# A nanobody against the Ig-like domain of cytochrome c-type biogenesis protein H

A serine on one of the target's strands lies at the heart of this site, offering both a packing surface and backbone hydrogen bonds. The target is a bacterial cytochrome c-type biogenesis protein H Ig-like domain-containing protein, and the binder is a nanobody. Every structure and binding outcome here comes from computation, not measurement.

Target sequence: MKKVLAFLTLFIFSCQPVPKNVPIEKYRNQFIKGVVDVSAELKSKIPNGDHFLIISVRDLENPMPVAVLRVKNPKFPYNFKITGKNKIDNSRIMEGDVILTARVSRSPMAEAQKGDLLGSLQTKVGTQNNNILINAEVK

Starting nanobody: QLQLVESGGGLVQAGGSMRLSCAASGSVIDVYSGWHRQAPGKQRELVAAISSSGTNYDDSVKGRFTISRDNTKNTVYLQMNSLKVEDTAVYYCARLTVTGDIGFYWGQGTQVTVSS

Predicted complex (target, then binder):
């Protein structure tokens, strides 16, 4: 019967959740919400045919984006939500200060093309009401 | 290849002022310009930024620091007033620009040391 008590003791420890060593708030706060719009000056340059809105999230620890959202044929102003589902590498936590880039392009690819429209916003992960203004053109 | 050259750092007494500069080689279309800093043993943090949607400042520097840009010189500045010992760090310029592809570019960093 002594060995049964030892197993019950281990069972008590096994009843505790085995949390990942990452706070739950970081998982819940892996989002960015906001609106992308195009400046009046550039609205006539939005392609009439098939085009894409590409929103990239960059922290400064990695030269690659940590998350990307692609939208085919967006209407502006465009309401966006970026979450952990948009991460390029699911093993990383999206957190802290980030730079968003919004790009309107005829190409869904990452590389900028001549005529692409660009905007940016510095913000924090876990925030909403982020307004990205597209106001530059790739020449 | 785009090169960023930071200057203006050094030693300053608390309460003093300093202006950092970040010049880019060649003509660029900056989508983002920012100053970041890293104190010993700490992570690099945003200090001030110019994006297409306006300027942004870390709360610890609001009212003391001013970011600005001179497009004719392809230079981004950080004016730092009322400096505190906790502002001691290596300051890095970061610029997101298009010179073909979209890329992030970092300067080498300039040391700012604030003595009490």

Numbering is sequential along each chain, without an antibody scheme. The nanobody's CDR1 and CDR2 loops meet that serine, S120, while CDR3 reaches the target surface around L60 and I99. Each mutant is made from and compared with the baseline, the best design so far.

## Y to I at position 32 and S to W at position 51

Y32 in CDR1 rests against target I99 and Q122, and S51 in CDR2 against S120. Carrying both substitutions, the binder is predicted to be impaired relative to the baseline. No reliable pose emerges. Either the lost ring or the added bulk could be responsible.

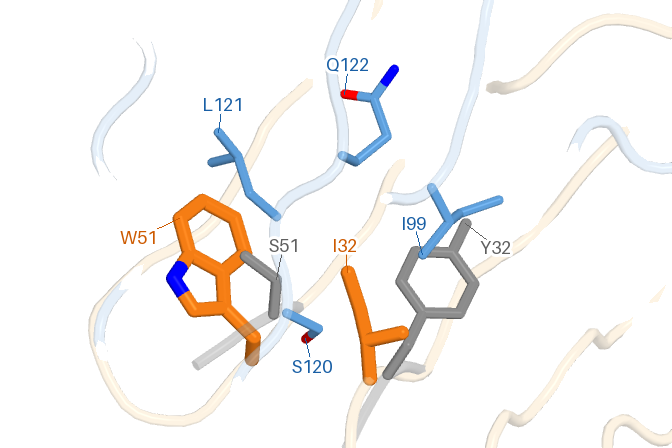
Y to I at position 32 and S to W at position 51, overlaid on the baseline pose, with old side chains gray, new ones orange and target I99, S120, L121 and Q122 blue. Dashes in these pictures mark polar contacts in a single prediction; only those that persist from model to model count as bonds in the text.

## S to I at position 53

S53 in CDR2 hydrogen-bonds to the target backbone at S120, N131 and L133. The computed binding call for isoleucine is essentially no change, and the baseline stays. The nanobody adopts a different pose, with I53 against target R58 and P63, so the tie does not show that isoleucine fits the original site.

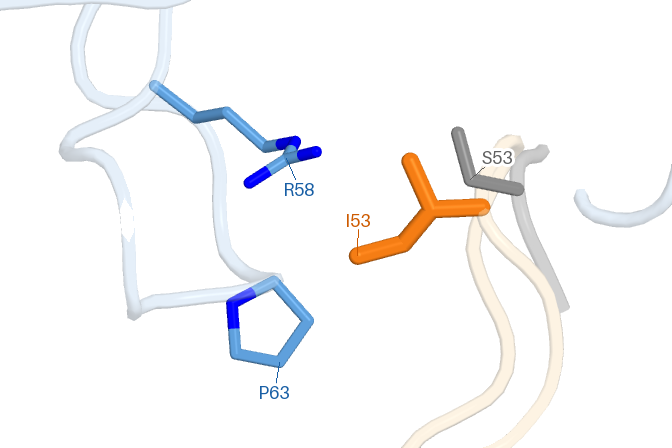
S to I at position 53 near target R58 and P63, with the earlier binder overlaid on the mutant's pose.

## Y to F at position 32 and S to N at position 52

Y32 contacts target I99 and Q122, while S52 in CDR2 lies against target G119 and hydrogen-bonds with S120, L133 and N135. The prediction for this pair is a probable impairment. The mutant cannot be placed with confidence, and the missing tyrosine hydroxyl cannot be weighed separately from the larger amide.

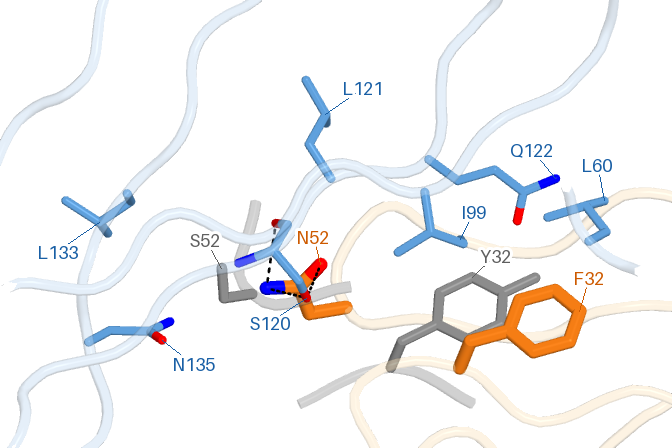
S to N at position 52 and Y to F at position 32, with target I99, S120, Q122 and L133.

## S to D at position 52

The S52 hydroxyl bonds to the target backbone at S120 and L133. The predicted binding outcome for aspartate, compared with the baseline, is a loss. No dependable pose results. A plausible reason is that a carboxylate is costly to strip of water and poorly matched to backbone carbonyls.

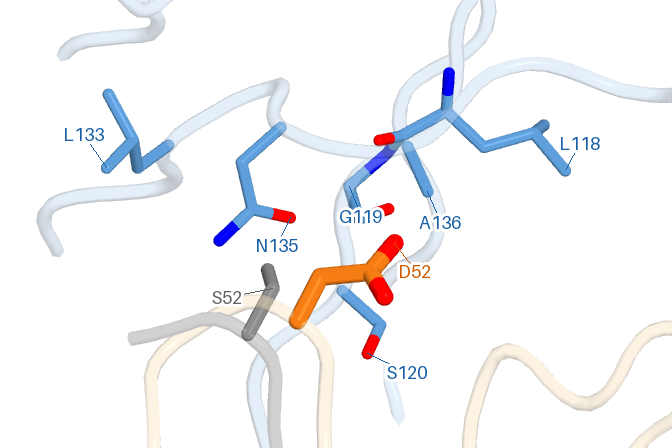
S to D at position 52, with target G119, S120, L133 and N135.

## I to N at position 29

I29 in CDR1 only grazes target A136, E137 and K139. When asparagine is introduced, predicted binding declines and the pose becomes uncertain. Such light contacts hardly explain the loss, although isoleucine may help shape its own loop.

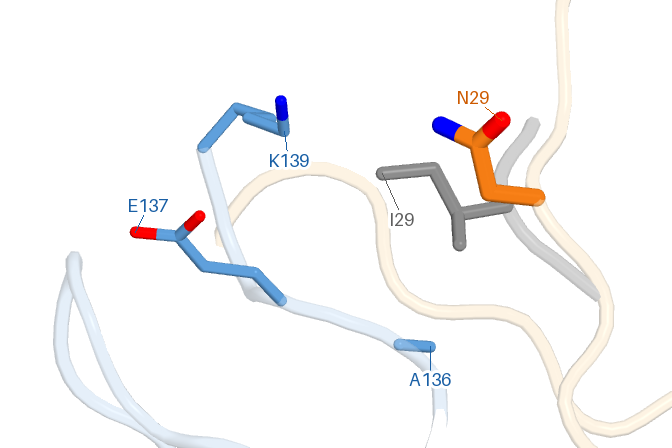
I to N at position 29, overlaid on the baseline pose near target A136, E137 and K139.

## F to R at position 104

F104 in CDR3 lies against target R58, L60 and I99. With arginine here, the binder is impaired in modelled binding and has no well-defined placement. A positive charge probably suits neither the two hydrophobic residues nor the target's own arginine.

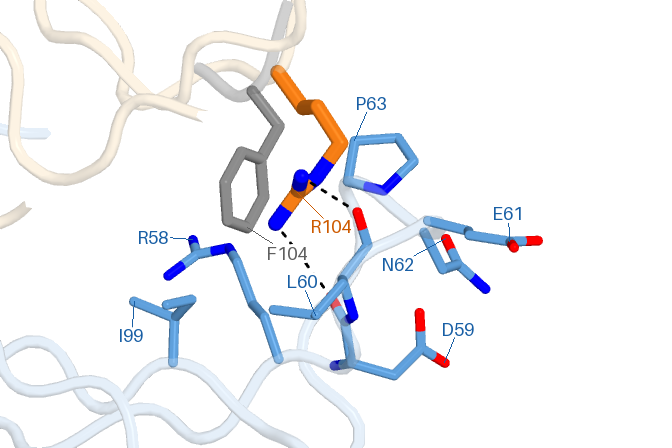
F to R at position 104, with target R58 through P63 and I99.

## V to Q at position 31 and N to L at position 56

V31 in CDR1 touches target L118 and bonds through its backbone to S120, while N56 in CDR2 hydrogen-bonds to target Q122. The computed binding call is a loss, with no trustworthy pose. Glutamine makes a nonpolar contact polar and leucine removes a hydrogen-bonding group, so either could contribute.

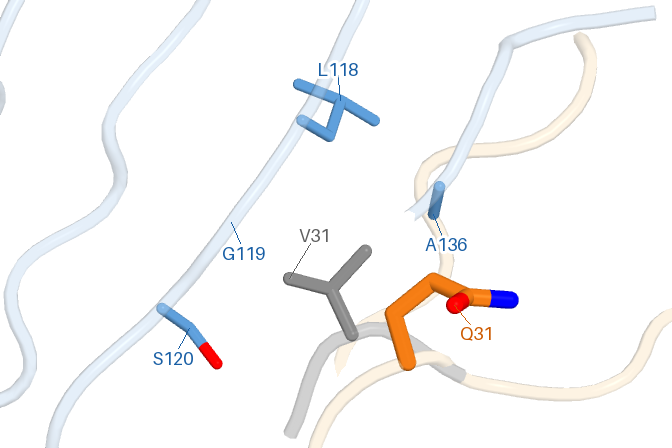
V to Q at position 31, overlaid on the baseline pose near target L118, G119, S120 and A136.

## V to R at position 31

Here V31, the partner of target L118, changes alone. Arginine is predicted to be a probable impairment, and its contacts cannot be assigned reliably. A long, charged side chain is likely a poor replacement for hydrocarbon against leucine. The starting design remains the baseline.

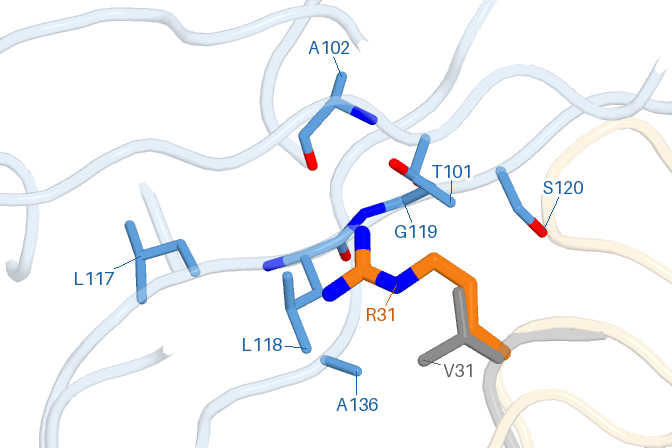
V to R at position 31, overlaid on the baseline pose near target T101, L118 and S120.

## Y to W at position 32 and G to R at position 100

Y32 leans on target I99 and Q122, whereas G100 in CDR3 merely brushes A112. Against the baseline, the predicted binding outcome is a gain, and both substitutions are carried forward.

W32 keeps the I99 contact and forms a hydrogen bond to Q122, while R100 only skims target E111 and A112. Binder V31, S53 and L96 gain packing against target T101, L121 and I99, respectively. Framework H36 and L46 lose their contacts with target L60 and Q122, and binder S52 loses its backbone bond to N135. The indole, which combines a broad nonpolar face with a hydrogen-bond donor, looks well suited to its neighbours, but neither substitution is tested alone.

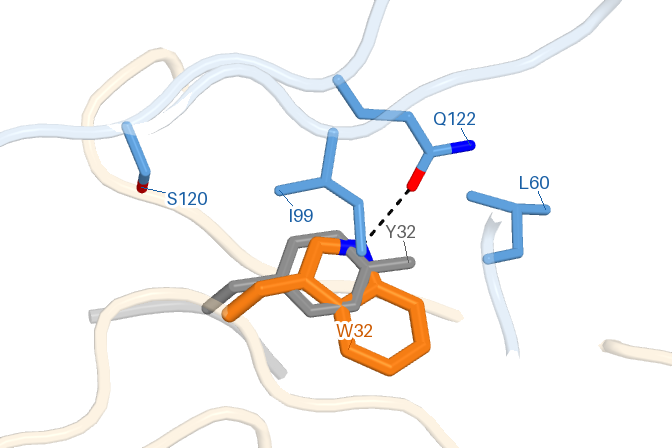
Y to W at position 32, with target L60, I99, S120 and Q122.

## V to L at position 31

V31 now contacts target T101 as well as L118. When leucine is introduced into the baseline, predicted binding improves greatly, and this mutant becomes the baseline. L31 retains those contacts and the backbone bond to S120, and also presses against S120. In the framework, R44 gains a salt bridge with target E61. Leucine probably fills the space better than valine, adding reach without the charge of arginine.

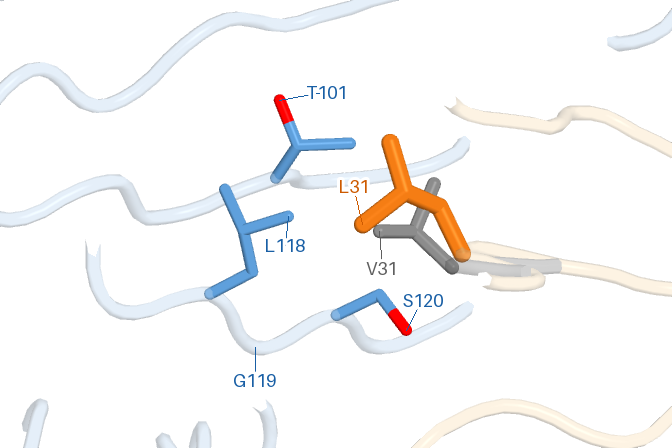
V to L at position 31, with target T101, L118, G119 and S120.

## F to L at position 104

In this baseline, F104 spans target I99 and the loop from L60 to P63. Carrying leucine, the binder is predicted to be severely impaired. L104 scarcely reaches the loop, and binder N56 loses its packing against target Q122. Since arginine also fares poorly, the patch appears to need the breadth of an aromatic ring as well as nonpolar character.

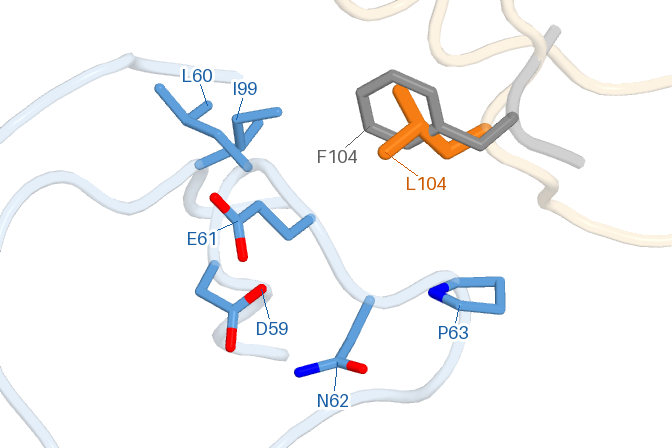
F to L at position 104, with target D59 through P63 and I99.

## T to F at position 97

T97 in CDR3 makes no lasting contact with the target. The computed binding call for phenylalanine is a loss. F97 makes none either, so contacts do not explain the result. The bulky ring may disturb the shape of CDR3.

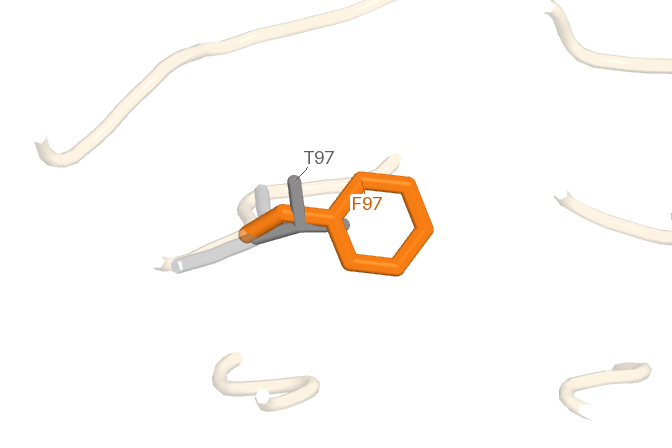
T to F at position 97, with no target residue close enough to show.

## T to P at position 97

The same noncontacting threonine now becomes proline. The prediction is a probable impairment, and a large one. P97 also stays off the target, but its neighbour L96 loses contact with target R58 and I99, and the salt bridge from binder R44 to target E61 disappears. Proline restricts the backbone and removes an amide hydrogen, which suggests, as phenylalanine does, that threonine supports the loop's conformation.

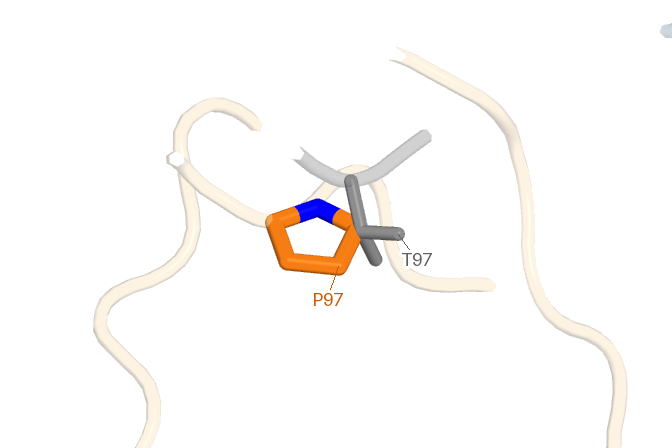
T to P at position 97, with no target residue within drawing range.

## S to T at position 51

S51 sits against target S120 and L121. The predicted binding outcome for threonine, relative to the baseline, is a gain, and the substitution is kept. T51 preserves both contacts and adds a hydrogen bond to the S120 backbone. Its methyl group may hold the hydroxyl in a favorable orientation.

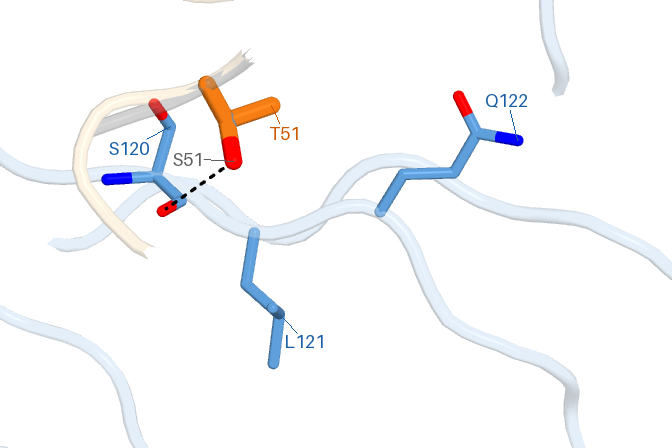
S to T at position 51, with target S120, L121 and Q122.

## S to M at position 52

S52 still bonds through its hydroxyl to the target backbone at S120 and L133. When methionine is introduced, predicted binding holds roughly steady, and the baseline keeps serine. M52 loses those bonds but retains its own backbone bond to S120 and lies across target L118, G119, S120 and A136. Binder L46 and T51 gain contacts with target L60 and Q122, respectively. Packing seems to compensate for the hydroxyl, an exchange that aspartate is unlikely to offer.

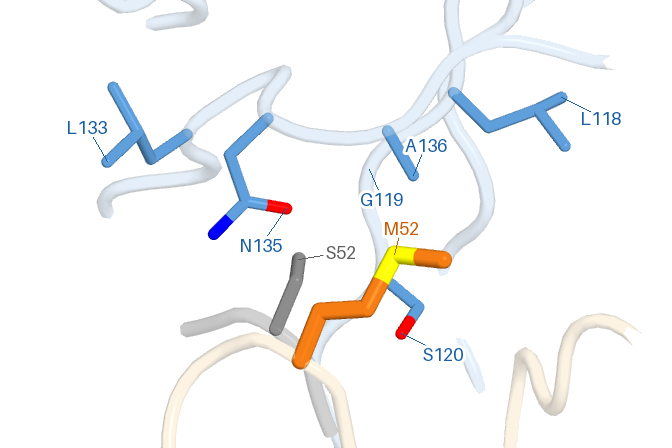
S to M at position 52, with target L118, G119, S120, L133 and A136.

## The final design and what the target wants

The best design carries V to L at position 31, Y to W at position 32, S to T at position 51 and G to R at position 100. Its predicted binding is far better than that of the starting nanobody, and its interface is modelled with confidence.

Final nanobody: QLQLVESGGGLVQAGGSMRLSCAASGSVIDLWSGWHRQAPGKQRELVAAITSSGTNYDDSVKGRFTISRDNTKNTVYLQMNSLKVEDTAVYYCARLTVTRDIGFYWGQGTQVTVSS

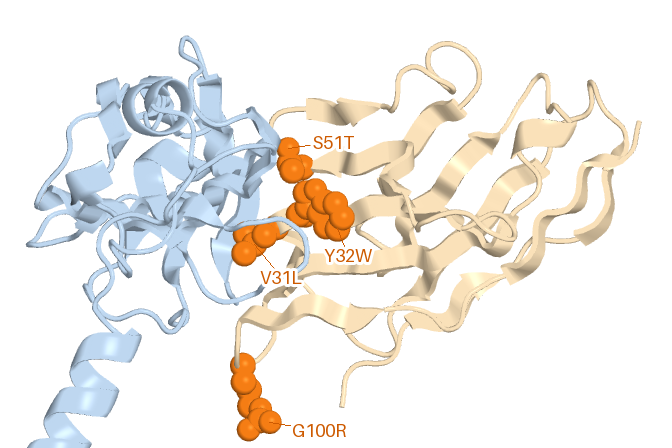
The final complex, with the target pale blue, the binder pale orange and the side chains that differ from the start as orange spheres.

In CDR1, the predictions favor hydrophobic side chains: leucine at position 31 against target T101 and L118, and isoleucine at position 29, which ends up against target L118 and V138. Tryptophan at position 32 engages target I99 and Q122, although its benefit is seen only together with arginine at position 100.

In CDR2, they favor small hydroxyl-bearing residues at positions 51 to 53, bonding to the target backbone around S120, with methionine tolerated at position 52. In CDR3, they favor phenylalanine at position 104, between target I99 and the L60 to P63 loop, and threonine at position 97, apparently as structural support.

The predictions argue against arginine at position 31 or 104, aspartate at 52, asparagine at 29 and phenylalanine at 97, and most strongly against leucine at 104 and proline at 97.